Antibody Fv variants against the bacterial lipoprotein MPB83

This site on MPB83, a bacterial cell surface lipoprotein, mixes nonpolar side chains, exposed backbone and a cluster of glutamates. An antibody has to cover the nonpolar parts while finding partners for the polar groups it cuts off from water.

Target sequence: MRAITTGTLALTAASMLAFAATPVMACSSCGCSSSDGHDKKKADIVDTAVSAGKFKTLVAAVTTAELVSVLKSDGPFTVLAPTDAAFDKLPHGTVDSLLKPENREQLVSILTYHVIAGEIEASAAIKAGEATTLQGGELEFSVESADGKLMAMVNDINIVYTDIETSNGIIHVIDEVLIPEAE

Starting Fv: VH: EVQLVQSGAEVKKPGASVKVSCKASGYLSPFIWIHWVRQAPGQGLEWIGGINPGVGVTKYRQKFQGRVTMTADTSTSTVYMELSSLRSEDTAVYYCARMDLPFDVPGYGDAFDVWGQGTLVTVSS VL: DVQVTQSPSSLSASVGDRVTITCRSSQSIRYGNKRIYSSWYLHKPGKAPQLLIYEVSNRASGVPDRFSGSGSGTDFTLTISSLQPEDFATYYCMQTLGVRSTFGQGTKVEIK

Backbone model:
């Protein structure tokens, strides 16, 4: 059923989505081009998210969870990064509650559910169909066809921009927050 | 050459708690899980749970939920398992074991490739 | 949690025999499209378990080629092609979904 369509469309969709126009957003805000004395360095995942300006809630959450040093380490990591708009889709007060010290374990669980070991391009993730996260739960990758467009998905959430390269991994941008299954 | 070295044997009374340590000879990256497995006399191997020491996330077998706590001290590369409200059937050899999450291709994490030497915990009145 | 049934619970065989041990996991709607990985361990009294087979069919370093693993879905098999006197031990399959793991109850292999 969907395996044949998903497999074919996934490879096509991943390629097309990887070439979307928005990759410049992460670089253009920091001025990172070929000019760091001949700019040969990319920022790490955390600095890339900071400089993009659309991940303020994610950065605050990572900082509160004390995961900055982990995500700045050599990795490599693949991060599914929800935008500030993605966090706004959560019920009112959810983010404020998660940032409280008594909810640190839950915050770490949610954040590490967005992180996969390895440098995994969207096409490879879709071909594999699933990945185990640093939280220990699994993510499911697929492609859906809607109105003639191919959409890369993770747990039925849109991956709106793929394959942002950083010095220690890859960022894929998502438009909703991934929530791990209850144990 | 990674090694896991566990703390020594323990004798406990029913109702007490025990805390067993597992020290890794190398760095515990965020890609490593340390699991705990036990074997009671005459019984098979039983998975208790695991911890990702780099990020502090735990998973426990449902049977042990509420009685087991796993923690890590990354500065010493040491993981701890604490089992509370001990009963005689908790008498077992407790092993720690390493699982390395795969790079690059999803789905390669799967096996316990390095094991500690085991810690005998005896629960007797 | 995945439930794992290993069979037989014990067997007796002669040196040179081919031995097959099977391991079956439960499967539910909750586990529909998720992959289950299988690994096999040898355990002798007084020693830590030893990994034999990982990711269904890959032999761990130093494991003789008489040991092989196979299977897919919910059914997995360890085969010893020509049993040797040093192969008496208890064998365990372990099945993993994400990082959550479940052992089979074990198969004691006795050499006649």

All structures and binding effects here are predictions, not measurements, and may be mistaken. Antibody residues carry HC or LC for the heavy or light chain, and unprefixed residues belong to MPB83. Numbering is sequential along each chain. Every candidate is made from the current lead, initially the starting Fv, and compared with it.

The first candidate is HC Pro30→Val, in CDR-H1, where the proline rests against Val70 and Phe77. Predicted binding is about the same, and the proline stays. The valine keeps Phe77 and exchanges Val70 for Leu134, apparently an even trade of nonpolar contacts.

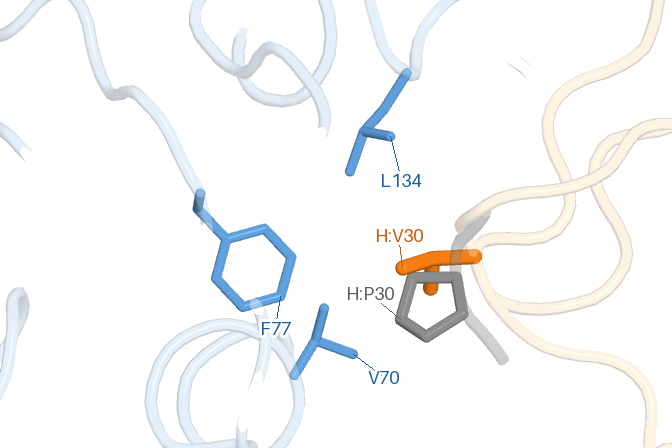
HC Pro30→Val, with the old side chain gray, the new one orange, and target residues Val70, Phe77 and Leu134 blue. Each close-up shows one of several predicted models, with close polar atoms joined by dashes; the text follows the consensus of the predictions, so the two can differ.

HC Phe103→Ala removes a CDR-H3 ring that only grazes Ala117 and Gly118. Computed binding goes up sharply, and this becomes the current lead. The alanine touches the same residues just as lightly, so contacts do not explain the gain. The ring may be too bulky for the loop to settle comfortably here.

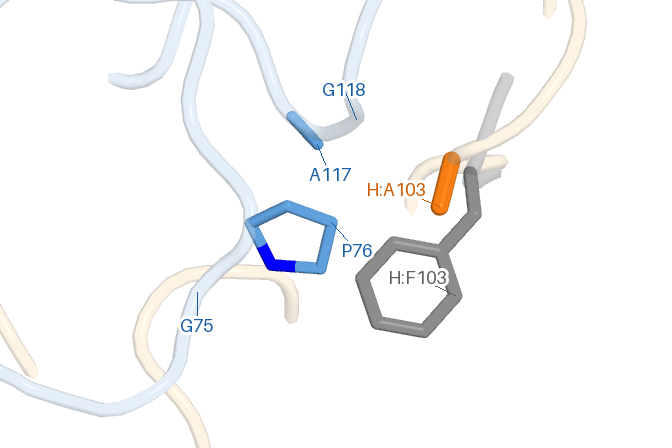
HC Phe103→Ala with Gly75, Pro76, Ala117 and Gly118.

HC Pro106→Ser + HC Gly107→Pro alters neighbouring CDR-H3 residues, neither in lasting contact with the target. By the model, this candidate is far less likely to bind, and it is dropped. It cannot be placed reliably on the target. Proline restricts the backbone, so moving it along by one position may distort the loop, though this pair alone cannot assign the blame.

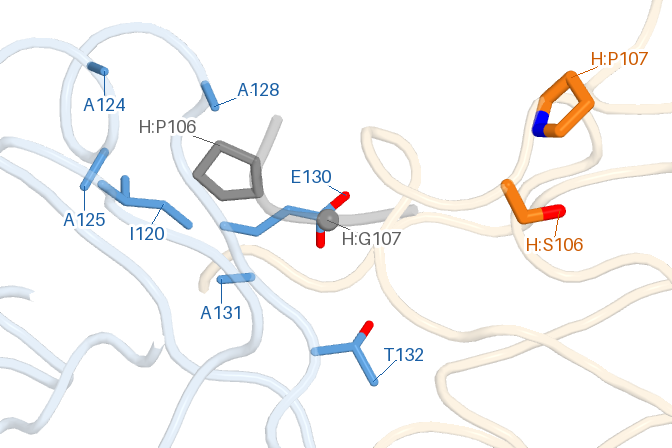
HC Pro106→Ser + HC Gly107→Pro, laid onto the earlier design's pose, with Ile120, Ala125, Ala128 and Ala131.

In HC Val57→Tyr + LC Lys34→Arg, the CDR-H2 valine lies against Gln135, while the CDR-L1 lysine lies along Glu130 and Glu140 and forms a salt bridge with the latter. The modelled interaction gets much weaker, and neither change is kept. The tyrosine contacts Glu105, Ser109 and Gln135 and hydrogen-bonds to Ser109. The arginine pairs with Glu181 instead, and LC Tyr37 meets Glu130. Fitting the larger side chains may cost more than these contacts return.

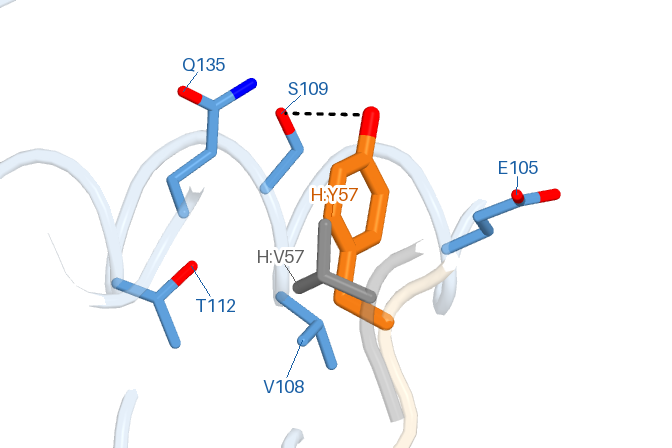
HC Val57→Tyr with Glu105, Ser109, Thr112 and Gln135.

LC Ser101→His replaces a CDR-L3 serine that has no consistent target partner. Predicted binding is weaker, so the serine stays. The histidine finds no partner either, leaving the loss unexplained by contacts.

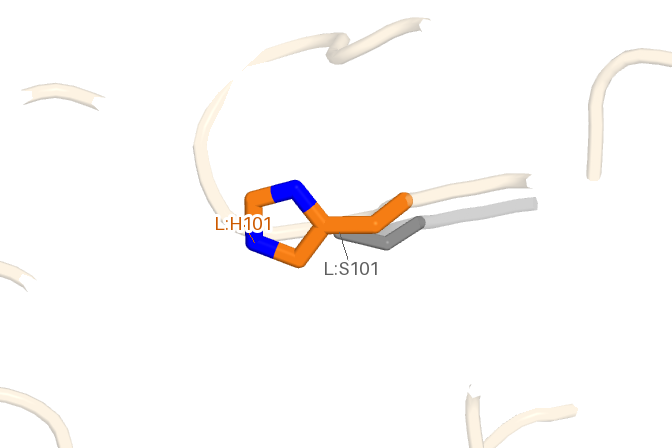
LC Ser101→His, with no target residue near enough to draw.

HC Trp33→Tyr changes the CDR-H1 ring that covers Gln135 and Gly136. Computed binding holds roughly level, and the current lead stands. The tyrosine still covers Gly136 and hydrogen-bonds to the backbone of Leu134 and Gln135, while HC Lys59 gains a bond to the Gln135 backbone. These polar contacts may make up for the smaller ring.

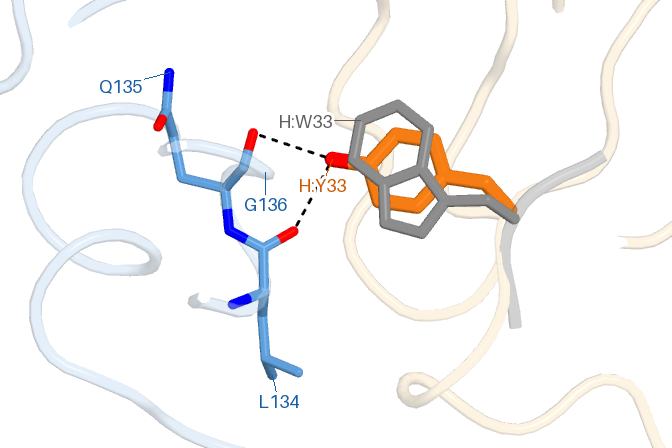
HC Trp33→Tyr with Leu134, Gln135 and Gly136.

HC Asn52→Leu replaces a CDR-H2 amide that hydrogen-bonds to the backbone of Leu134. Predicted binding is far weaker, and the asparagine is retained. No dependable bound arrangement emerges. Leucine is similar in size, but its side chain cannot hydrogen-bond, which suggests that the bond to Leu134 helps anchor the antibody.

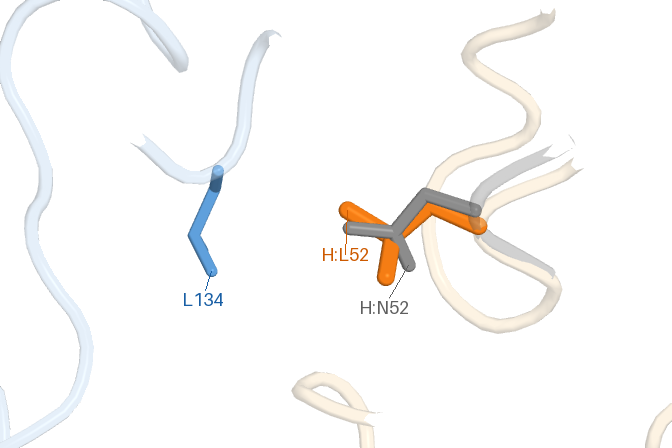
HC Asn52→Leu with Leu134.

HC Pro106→Ser + LC Lys34→Arg combines changes seen earlier with other partners. The proline has no regular target contact, and the lysine touches Glu130 and pairs with Glu140. The modelled interaction is about as strong as before, and neither change is carried forward. The antibody shifts on the target, with the serine still free and the arginine bridging to Glu138. That this pair is tolerated points to HC Gly107→Pro and HC Val57→Tyr as the likelier causes of the earlier losses.

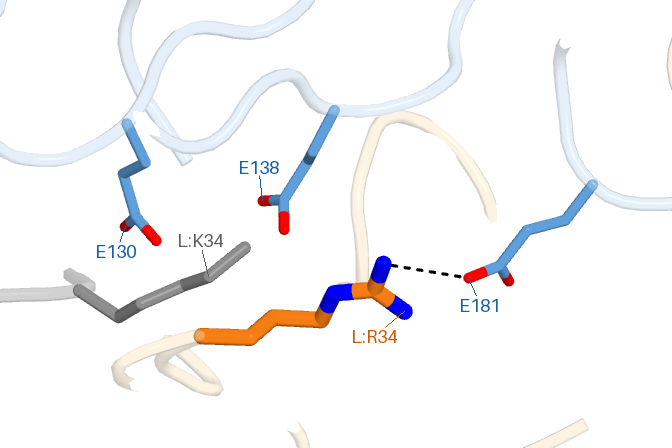
LC Lys34→Arg with Glu130, Glu138 and Glu181, the old binder laid onto the new pose.

HC Pro102→Ser + HC Gly107→Met changes a CDR-H3 proline that brushes Ala117 and a glycine with no stable target contact. This candidate is more likely to bind, by the model, and becomes the current lead. The serine still only brushes Ala117, but the methionine settles against Ile120, Ala125, Ala128 and Ala131, and LC Arg35 gains a hydrogen bond to the Ala128 backbone. A flexible nonpolar side chain plausibly suits that patch, although removing the proline could also help the loop adjust.

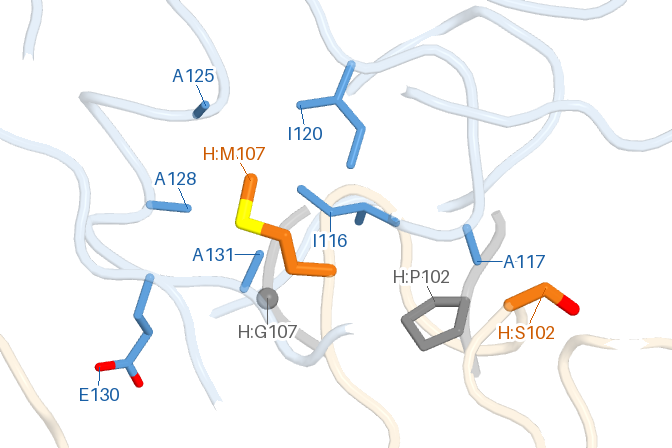
HC Pro102→Ser + HC Gly107→Met with Ala117, Ile120, Ala125, Ala128 and Ala131, the old binder laid onto the new pose.

HC Val105→Thr puts a hydroxyl at a CDR-H3 position that does not steadily engage the target. Predicted binding hardly moves, and the valine stays. The threonine is equally unengaged, so a swap that preserves shape probably matters little here.

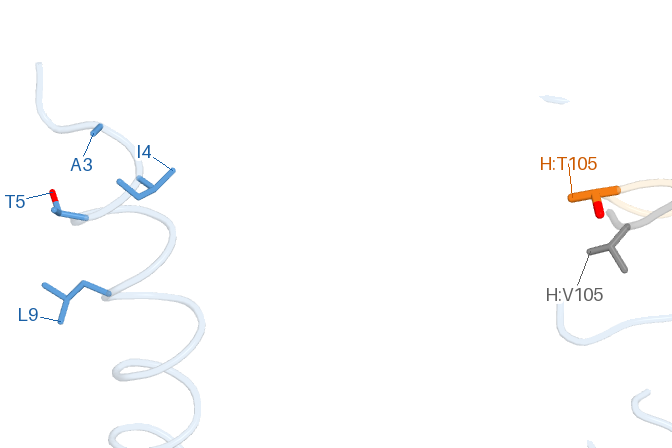
HC Val105→Thr with Ala3, Ile4, Thr5 and Leu9.

In HC Gly54→Lys + HC Pro106→Trp, the CDR-H2 glycine just reaches Val70, and the proline now skims Ile120 and Ala128. Computed binding is essentially unchanged, as is the current lead. The lysine makes only glancing contact with Val70, and the tryptophan has no persistent partner. The added bulk presumably stays outside the interface.

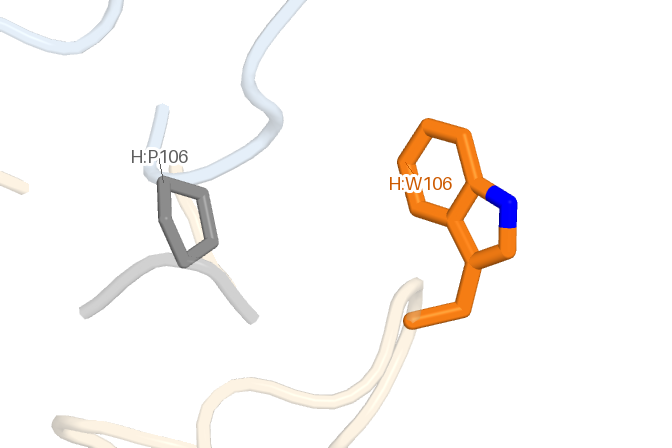
HC Pro106→Trp, the old binder laid onto the new pose, with no target residue near enough to draw.

HC Phe31→Ser + HC Asp110→His removes a CDR-H1 ring lying against Gly75, Phe77, Ala117 and Leu134, along with a CDR-H3 salt bridge to Arg2. The modelled interaction gets stronger, making this the current lead. The antibody repositions, with the serine lightly touching Ala117 and Leu134 and the histidine resting on Thr132. HC Trp33 now hydrogen-bonds to the Leu134 backbone, HC Ala103 bonds backbone to backbone with Ala117, and HC Asp104 meets Gly118. LC Arg35 loses its hydrogen bonds to Ala128 and Glu130. A closer fit to the target's backbone may outweigh the lost contacts, but neither change can be credited alone.

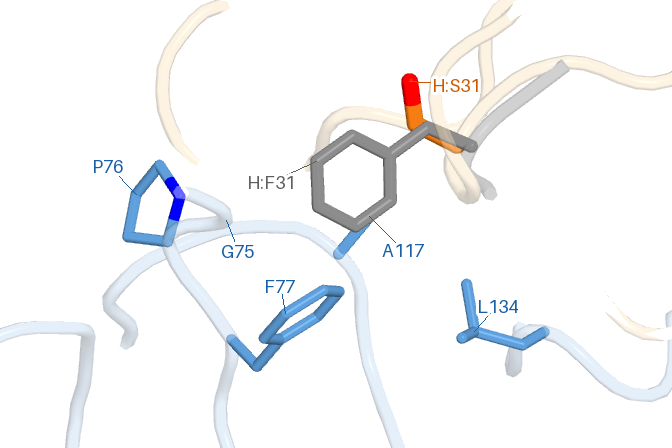
HC Phe31→Ser with Gly75, Phe77, Ala117 and Leu134.

HC Leu101→Tyr enlarges a CDR-H3 side chain that sits on Thr132. Computed binding goes down, and the leucine is kept. The tyrosine also sits on Thr132, but HC His110 loses its contact there, HC Trp33 loses its bond to Leu134, and HC Pro30 moves from Val70 to Leu134. The ring probably crowds its neighbours out of position.

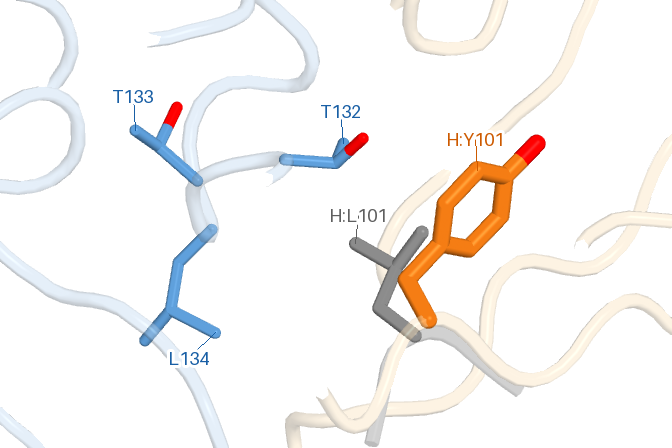
HC Leu101→Tyr with Thr132, Thr133 and Leu134.

LC Lys34→Arg now comes alone, replacing the lysine that lies along Glu130 and pairs with Glu140. By the model, the candidate is about as likely to bind, so the lysine remains. The arginine bridges to Glu138 and Glu140, and HC His110 gains a hydrogen bond to Thr132. Meanwhile, HC Trp33 and LC Asn33 lose their bonds to the backbone of Leu134 and Lys127, respectively. Either positive side chain seems to suit this acidic patch.

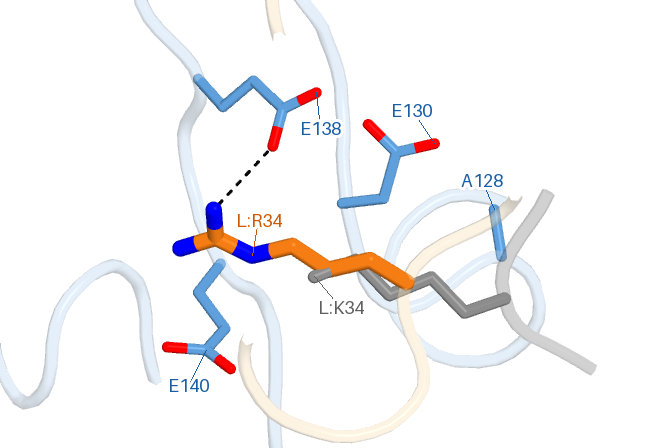
LC Lys34→Arg with Ala128, Glu130, Glu138 and Glu140.

HC Ala103→Gly + LC Lys34→Gly strips away that same lysine side chain and trims an alanine that touches Ile120 and bonds through its backbone to Ala117. Predicted binding is weaker, and the pair is set aside. HC Gly103 only skims Ala117 and Gly118, and LC Gly34 has no lasting contact. HC Trp33 and HC Asp104 lose their bonds to the Leu134 and Glu119 backbone, though HC Lys59 gains contact with Glu183, and LC Asn33 with Lys127 and Ala128. A looser loop, the missing charge, or both could be responsible.

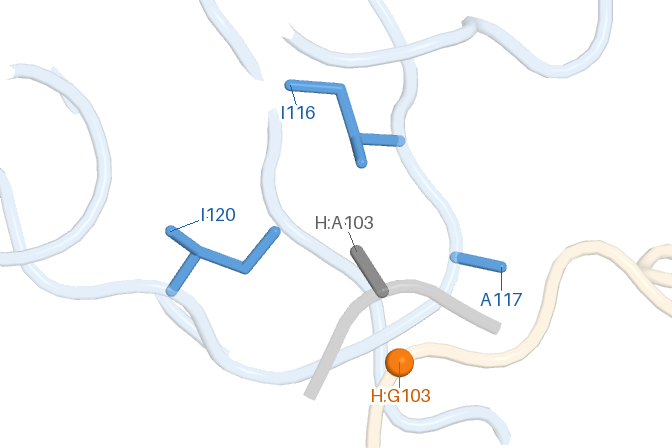
HC Ala103→Gly with Ile116, Ala117 and Ile120.

HC Val57→Ala + HC Ala103→Gly shortens the valine on Gln135 and the alanine that engages Ala117 and Ile120. The modelled interaction gets weaker, and the current lead stands. HC Ala57 still reaches Gln135, but HC Gly103 disengages and HC Trp33 again loses its bond to Leu134. Both candidates containing this glycine lose ground, which suggests that alanine helps hold the loop in place, although the glycine is never tested alone.

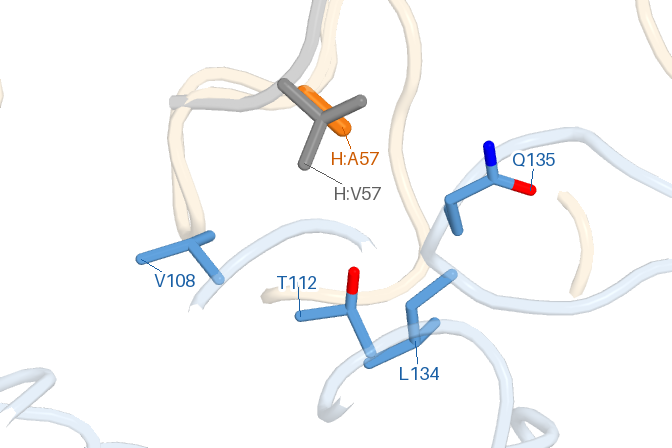
HC Val57→Ala with Val108, Thr112, Leu134 and Gln135.

The top-ranked variant carries HC Phe31→Ser + HC Pro102→Ser + HC Phe103→Ala + HC Gly107→Met + HC Asp110→His. Its predicted binding is far stronger than that of the starting Fv, and its interface is modelled with confidence.

Its sequence: VH: EVQLVQSGAEVKKPGASVKVSCKASGYLSPSIWIHWVRQAPGQGLEWIGGINPGVGVTKYRQKFQGRVTMTADTSTSTVYMELSSLRSEDTAVYYCARMDLSADVPMYGHAFDVWGQGTLVTVSS VL: DVQVTQSPSSLSASVGDRVTITCRSSQSIRYGNKRIYSSWYLHKPGKAPQLLIYEVSNRASGVPDRFSGSGSGTDFTLTISSLQPEDFATYYCMQTLGVRSTFGQGTKVEIK

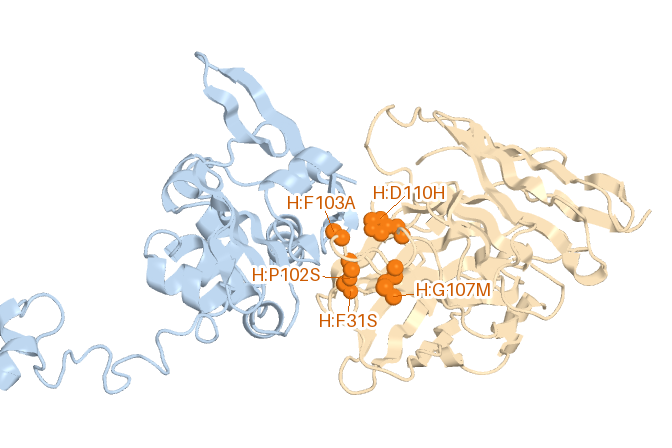
The whole final complex, with the target pale blue, the antibody pale orange, and side chains that differ from the start as orange spheres.

The predictions favor a binder that hydrogen-bonds to the exposed backbone of MPB83. HC Asn52 and HC Trp33 hold Leu134, with tyrosine a tolerated substitute for the tryptophan. HC Ala103 and HC Asp104 bond to Ala117 and Glu119, and LC Val99 to Gly136. Alanine is the preferred size among those tried at HC 103. Modest nonpolar side chains surround these bonds: HC Pro30 on Val70 and Phe77, HC Val55 on Leu67, Val70 and Thr112, HC Val57 on Gln135, and HC Leu101 on Thr132. The glutamates call for positive partners, with lysine or arginine at LC 34 facing Glu140, and HC Lys59 and LC Arg100 facing Glu183. HC Ser31 with HC His110, and HC Ser102 with HC Met107, are supported only as pairs, and the methionine's packing is not among the final design's main contacts.

The predictions disfavor leucine in place of HC Asn52, aromatic rings at HC 101 and HC 103, and histidine at LC 101. Less directly, paired changes also argue against tyrosine at HC 57, proline at HC 107 and glycine at HC 103.